# Minibinder mutations against an ERAP1-like C-terminal domain

The target was an ERAP1-like C-terminal domain-containing protein from Actinomycetes.

Target sequence: FAPQIRALLDGTGPAPDGLPLDPDLRWALWTALAATGHADAPDLAAELGRDDTASGRTAHLRALTARPLPEVKGEAWRAALEDPGLSNDQLDAVIGGFRAGERRDLIAPYDDAYFAAIRGVWATRSIEIARRIVLGLFPAADSLDAVDAWLTSNADAPGALRRLVIEQRDHLARDLRVRALGVNDV

Starting minibinder: MITMDEFIEALRRKYERKGEEFDITDFIILVLEFGDLEKIFEKVEKKVRVDKKRLEALYDFFKS

Modelled complex:
């Protein structure tokens, strides 16, 4: 499917009937190519040149961050946690790119760093940023062990933070049950 | 390596929680990763809140 998508984006292939190739669709296609290893920085820079607006710069950041490379995920983690200059939309793009394709192999190394960081994030960042980090970077791990350990060790954490973590725990518990019933997975 | 069903469940959770419309980027990722266009379309349409016109147009494009 990647060659068919590239032909569409390059204007050399057929376009879908009833689906306008607007900037949002173009960025969705580029982000999906990037997340699956079919596009890299030069391709994405060319698209930014076609859509060099505030929304285009945000979409470009998401697509770059979606690339399935360990160093890309490391930079995204540092930016989300440590760059106070990210707007809400830019943080959403970095989080979305970090999680793109659900690449647990690339992002599992940050699971412990998540639980180490979220009290500090809650205490020092705006509520809108802190919520995005706590919800958006919550680890889709293979067990409840780390989140349960955190809840036990952090009974004195702010109740609002604890409630968000419990909500994410409940979602993870549901995901783990579906995996156990429906699929052979690792 | 995430399975197709694990990826689709993550999509369902994402959109259920916020009531947001389907992000077509995730459908395109599924098609690129797993290749089974008909199975992916059926599962996404059934399990995820979607703009059906956009999803069907993408399906028809990939099928052509």
């Amino acid at each position: 499917f990647a060659p068919q998508i590239r032909a569409l984006l390059d204007g050399t292939g057929p376009a879908p009937d009833g689906l306008p190739l607007d900037p949002d669709l173009r960025w969705a296609l580029w982000t999906a190519l990037a997340a699956t290893g079919h596009a890299d920085a030069p391709d994405l820079a060319a698209e930014l040149g076609r859509d060099d607006t505030a929304s285009g710069r945000t979409a470009h950041l998401r697509a770059l961050t979606a690339r399935p490379l360990p160093e890309v995920k490391g930079e995204a983690w540092r930016a989300a946690l440590e760059d106070p200059g990210l707007s809400n939309d830019q943080l959403d793009a970095v989080i979305g790119g970090f999680r793109a394709g659900e690449r647990r192999d690339l992002i599992a190394p940050y699971d412990d760093a998540y639980f180490a960081a979220i009290r500090g994030v809650w205490a020092t960042r705006s509520i809108e940023i802190a919520r995005r980090i706590v919800l958006g970077l919550f680890p889709a791990a293979d067990s409840l062990d780390a989140v349960d350990a955190w809840l036990t060790s952090n009974a004195d954490a702010p109740g609002a933070l604890r409630r968000l973590v419990i909500e994410q725990r409940d979602h993870l518990a549901r995901d783990l049950r579906v995996r156990a019933l429906g699929v052979n997975d690792v | 390596m995430i399975t197709m069903d694990e990826f689709i469940e993550a999509l369902r959770r994402k959109y259920e929680r916020k009531g947001e419309e389907f992000d077509i980027t995730d459908f395109i990722i599924l098609v690129l990763e797993f290749g089974d266009l008909e199975k992916i379309f059926e599962k996404v349409e059934k399990k995820v809140r979607v703009d059906k016109k956009r999803l069907e147009a993408l399906y028809d494009f990939f099928k052509s």

Nothing was measured experimentally; all structures and effects on binding were computed.

## R12A and T25I

Binder R12 lay near the like-charged target R174, and binder T25 rested against target A28, T31 and A32. The mutated design was predicted to perform like the starting sequence, which remained the incumbent. A12 made no stable contact, while I25 kept A28 and T31, probably because isoleucine shares threonine's branched shape.

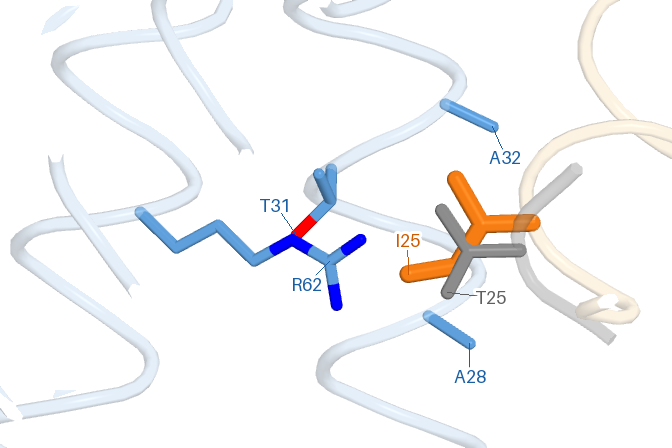
T25I beside target A28, T31 and A32, with the old side chain gray, the new one orange and target residues blue. Each close-up shows one of several predicted models, with close polar atoms joined by dashes; the text goes by what most predictions agree on, which may be fewer bonds.

## E16W and V31F

Binder E16 formed a salt bridge with target R174, and binder V31 contacted target F1. With both mutations applied, binding was expected to weaken, so neither was kept. W16 lay against target H171, and F31 only grazed F1. The lost charge pair or a poorly fitting phenylalanine could have been responsible.

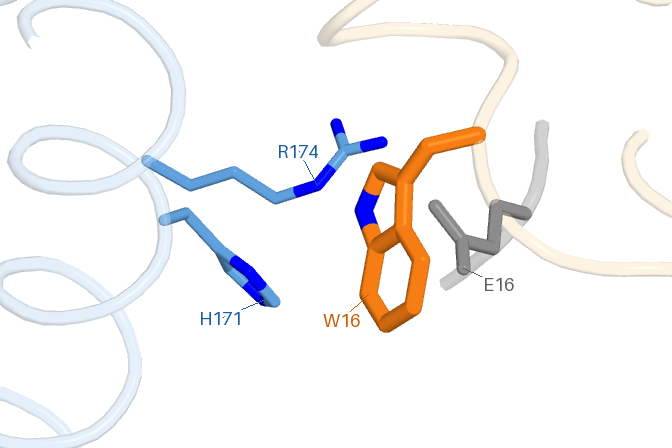
E16W with target H171 and R174.

## I2A and E6D

Binder I2, in a loop, touched target E102, while E6 in binder helix 1 paired with target R179. The computed verdict was an equivalent binder, and the incumbent stood. A2 lost its contact and the shorter D6 scarcely reached R179, suggesting that both original interactions were dispensable.

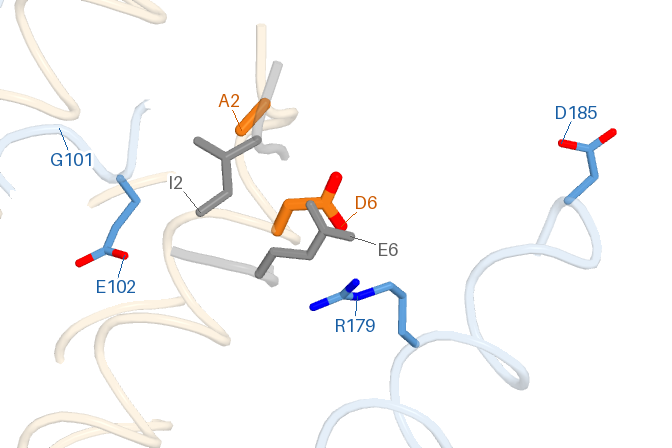
I2A and E6D with target E102 and R179.

## I29T and L58E

I29 in binder helix 2 met target A32 and A35, and L58 in binder helix 4 met target L19. This design's predicted grip was far looser than the incumbent's, and it was discarded. It could not be placed reliably on the target, leaving its contacts unknown. Either polar substitution might have disrupted a hydrophobic patch.

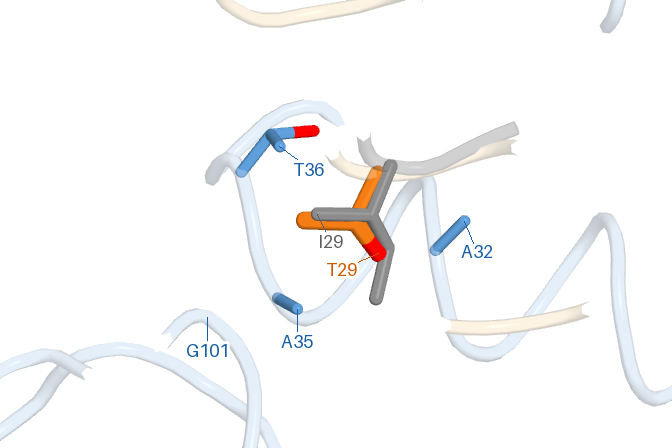
I29T with target A32, A35 and T36.

## D5P and I28V

Binder D5 brushed target V183, and binder I28 sat against target A28, L29 and A32. Modelling suggested that the mutations left recognition about the same, and they were not adopted. P5 had no lasting contact. V28 lost A28 but retained L29 and A32, apparently preserving enough nonpolar contact.

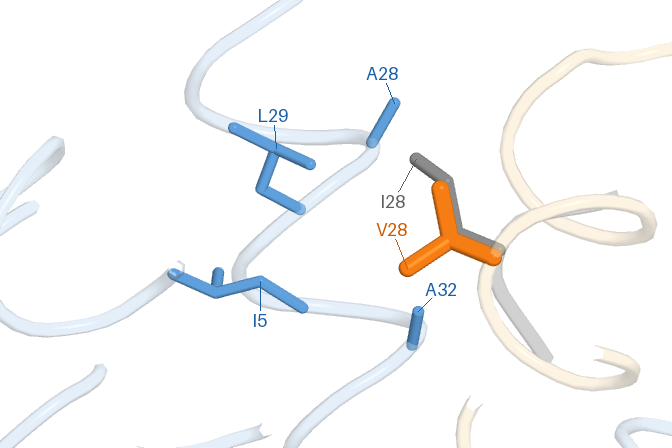
I28V with target A28, L29 and A32.

## T25V and L32W

Binder T25 adjoined target A28, T31 and A32, while binder L32 nestled among target F1, A2, I5, A32, L33 and T36. The design was predicted to fall far short of the incumbent and was dropped. No dependable binding arrangement emerged. Because isoleucine had been tolerated at position 25, the likelier cause was tryptophan overfilling the pocket.

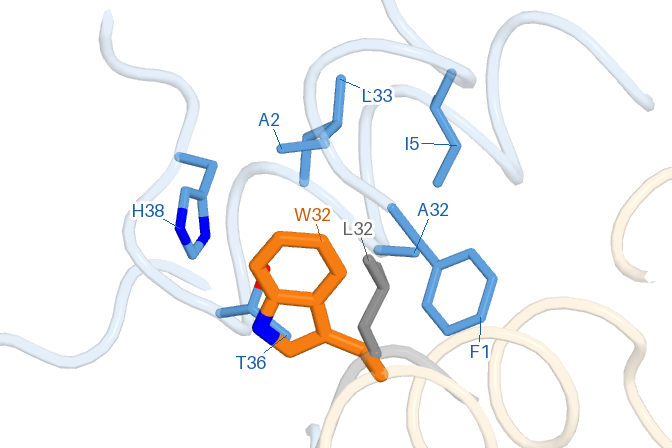
L32W among target F1, A2, I5, A32, L33 and T36.

## E6D and F61L

Binder E6 paired with target R179. Binder F61 lay against target Q4, L8 and P16, with a backbone hydrogen bond to Q4. Binding was expected to weaken once the mutations were applied, so the incumbent stayed. D6 disengaged, and L61 kept L8 and P16 but lost Q4. Since E6D had appeared in a neutral design, suspicion fell on removal of the aromatic ring.

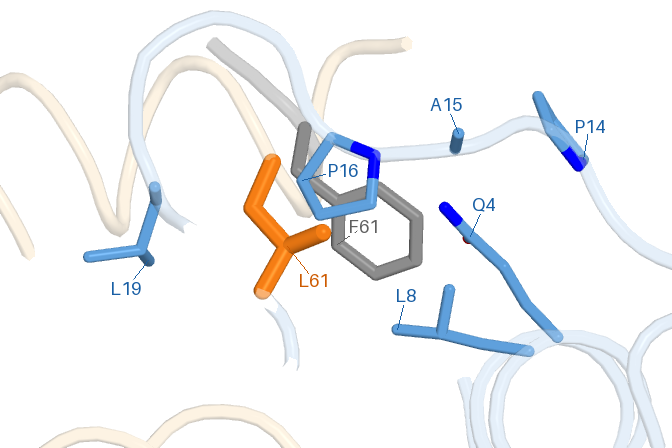
F61L with target Q4, L8 and P16.

## F7Y and A10K

In binder helix 1, F7 contacted the target's G101–E102 loop, and A10 only skimmed E102. The predicted verdict was an improved binder, which became the incumbent. Y7 kept the loop contacts, and K10 formed a salt bridge with E102. Binder R17 also paired with target D175, although the bridge from binder E6 to target R179 disappeared. Better charge matching plausibly helped, but neither mutation was isolated.

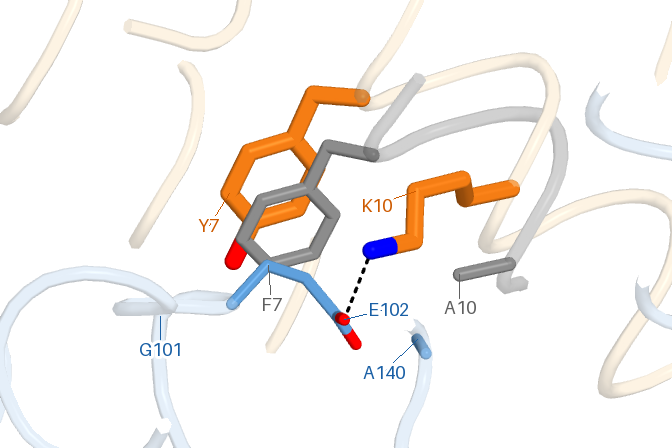
F7Y and A10K with target G101 and E102.

## R13L and E33V

Binder R13 formed a salt bridge with target D175 but also pressed against the like-charged target R174. Binder E33 contacted target T36. The modelled grip was tighter than before, and both mutations joined the incumbent. L13 and V33 made only glancing contact with D175 and T36, respectively, so new packing did not explain the gain. Relief of repulsion from R174 may have contributed, with binder R17 available to pair with D175.

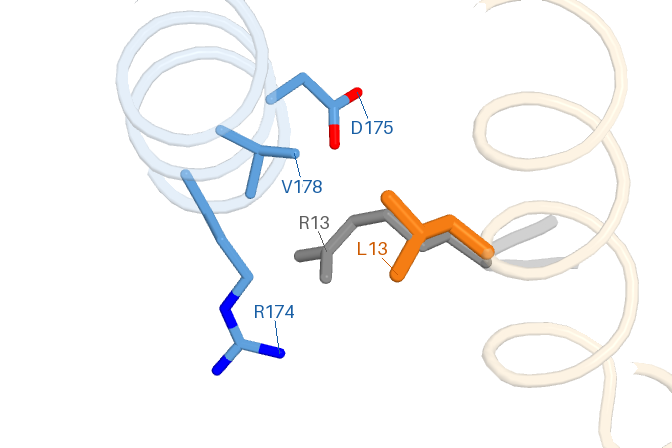
R13L with target R174, D175 and V178.

## E6L and L37K

Binder E6 now only grazed target R179, and L37 in binder helix 3 touched target F1. Modelling suggested that the mutations greatly hindered recognition, and they were rejected. L6 settled against R179, while K37 largely withdrew from F1. Binder K10 lost its bridge to target E102, and binder R17 its hydrogen bond to the target H171 backbone. A charge beside the hydrophobic patch around F1 may have been costly, although E6L could not be excluded.

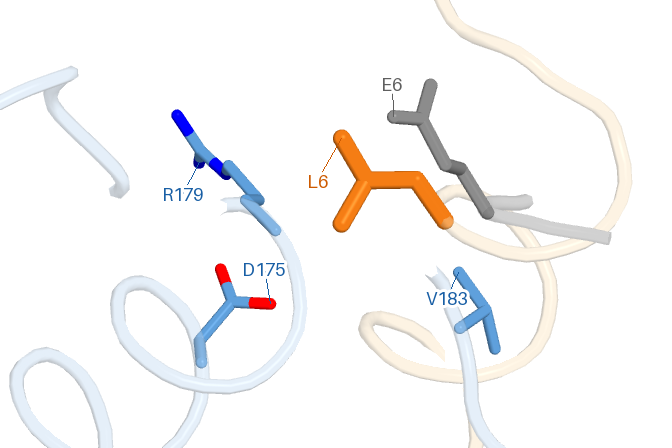
E6L with target D175, R179 and V183.

## E6D and F61L on the updated incumbent

Binder E6 was at the fringe of target R179, and binder F61 still engaged target Q4, L8 and P16. The design was predicted to underperform the incumbent and was set aside. D6 remained marginal. L61 retained the backbone hydrogen bond this time but again lost packing against Q4, suggesting that the ring's broader surface mattered. The bridge from binder K10 to target E102 was also lost.

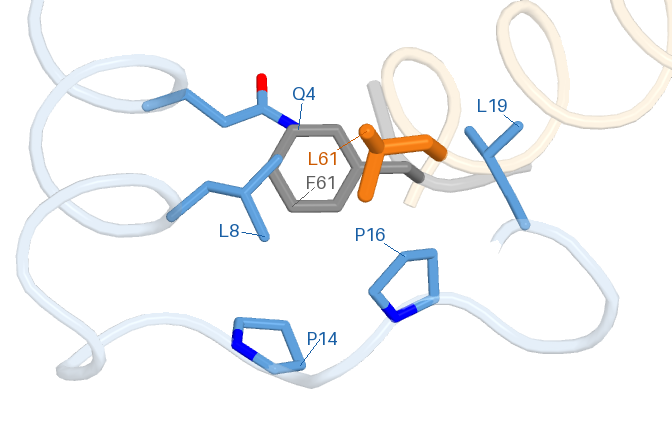
F61L on the updated incumbent, with target Q4, L8 and P16.

## L32D and G35V

Binder L32 filled the pocket between target F1, A2, I5, A32, L33 and T36, and binder loop residue G35 lightly touched F1. With these mutations, binding was expected to weaken sharply, and the incumbent was retained. No trustworthy complex was obtained. Burying aspartate among nonpolar residues was probably unfavorable, and valine might also have strained the loop.

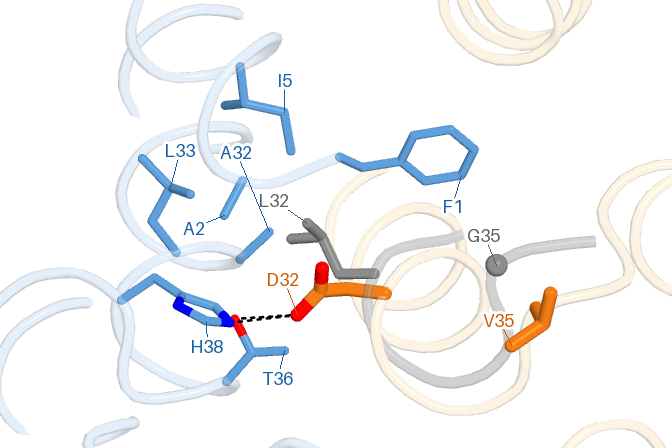
L32D and G35V with target F1, I5, A32 and L33.

## Y7R and A57F

Binder Y7 contacted target G101 and E102 and hydrogen-bonded to the G101 backbone. Binder A57 touched target L19. The computed verdict was a comparable binder, so nothing was carried forward. R7 preserved the hydrogen bond and the E102 contact, while F57 extended to target P16 and L25. These gains may have been offset elsewhere: binder K10 lost its bridge to E102, and binder L37 and L58 left target F1 and L19, respectively.

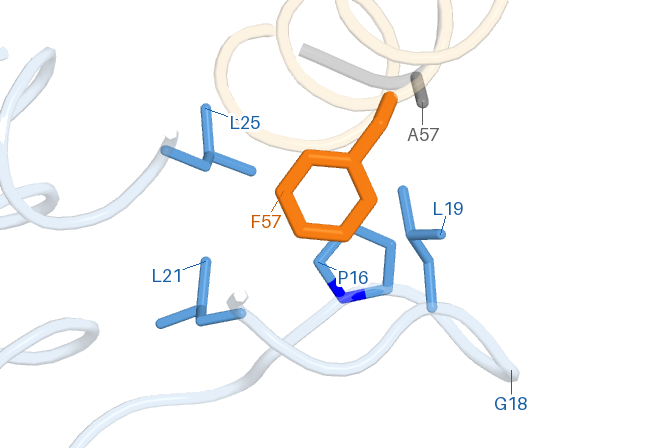
A57F with target P16, L19 and L25.

## A57I and S64T

Binder A57 rested on target L19, and the binder's terminal S64 brushed target Q4. The predicted grip was no tighter or looser, leaving the incumbent in place. I57 added target P16 and G18, and T64 hydrogen-bonded to Q4. Position 57 evidently had room for larger side chains, but the contacts did not explain the lack of benefit.

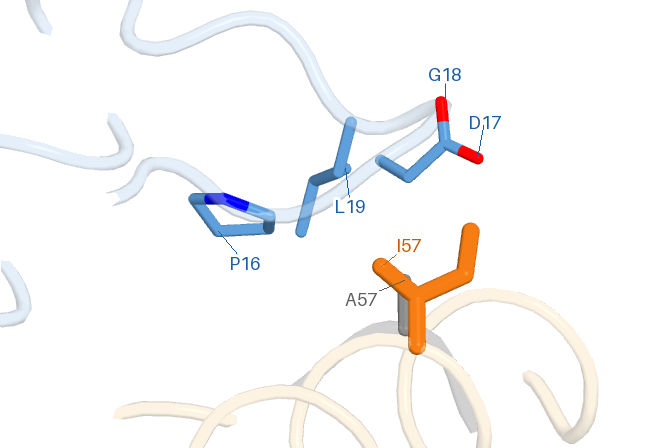
A57I with target P16, G18 and L19.

## T25M and L32M

Binder T25 contacted target A28 and T31, and binder L32 occupied its pocket beside target F1. Modelling suggested that the mutations hindered recognition, and neither was retained. M25 kept the same partners, whereas M32 exchanged F1 for target H38. Binder I24 and L37 also lost target A28 and F1, respectively. Flexible methionine may have fitted the pocket less snugly than leucine.

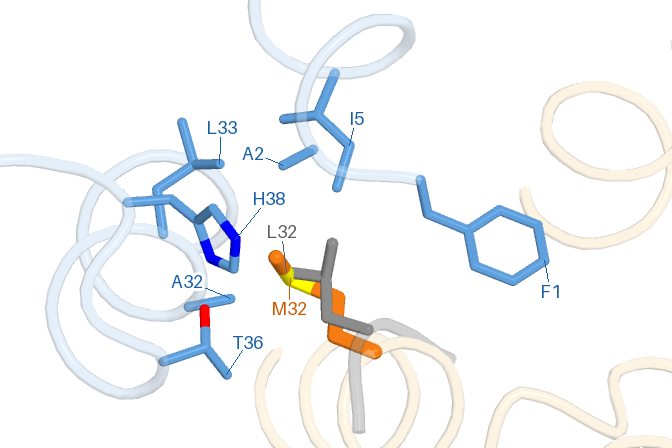
L32M with target F1, I5, A32, L33 and H38.

## L32Y and R54K

Binder L32 was enclosed by target F1, A2, I5, A32, L33 and T36, while binder R54 skirted target L19 and L25. The design was predicted to trail the incumbent by a wide margin and was discarded. Y32 hydrogen-bonded to the F1 and A2 backbone and reached target H38, but lost A32. K54 stayed peripheral. The bulky, polar ring probably suited the pocket poorly despite its hydrogen bonds.

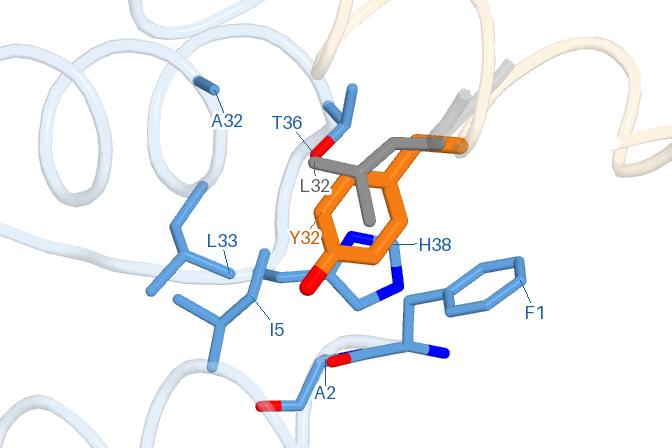
L32Y with target F1, A2, A32 and H38.

## Final design and target preferences

The best design carried F7Y, A10K, R13L and E33V and was predicted to bind better than the starting sequence, with a confidently modelled interface.

Final sequence: MITMDEYIEKLRLKYERKGEEFDITDFIILVLVFGDLEKIFEKVEKKVRVDKKRLEALYDFFKS

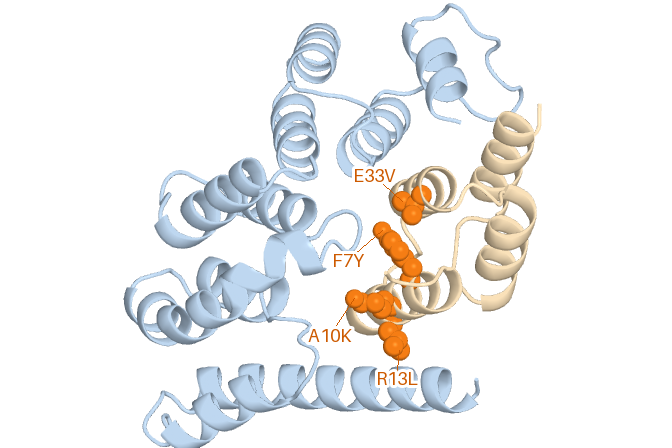
The final complex, with the target pale blue, the binder pale orange and mutated side chains as orange spheres.

The predictions favored a hydrophobic interface centered on binder L32, supported by I28 and I29 against the target helix bearing A32, V31 and L37 against target F1, and L58 against target L19. They also favored aromatic F61 over leucine beside target Q4, L8 and P16. Along binder helix 1, the preferred arrangement placed Y7 at target G101, positive K10 and R17 opposite target E102 and D175, and a neutral residue at position 13.

Binder positions 25 and 57 tolerated larger hydrophobic side chains without predicted gain. The predictions disfavored designs that replaced L32 with aromatic, charged or more flexible residues, or that put polar side chains at positions 29, 37 or 58. Because every mutation was made alongside another, these preferences for individual positions remained inferences.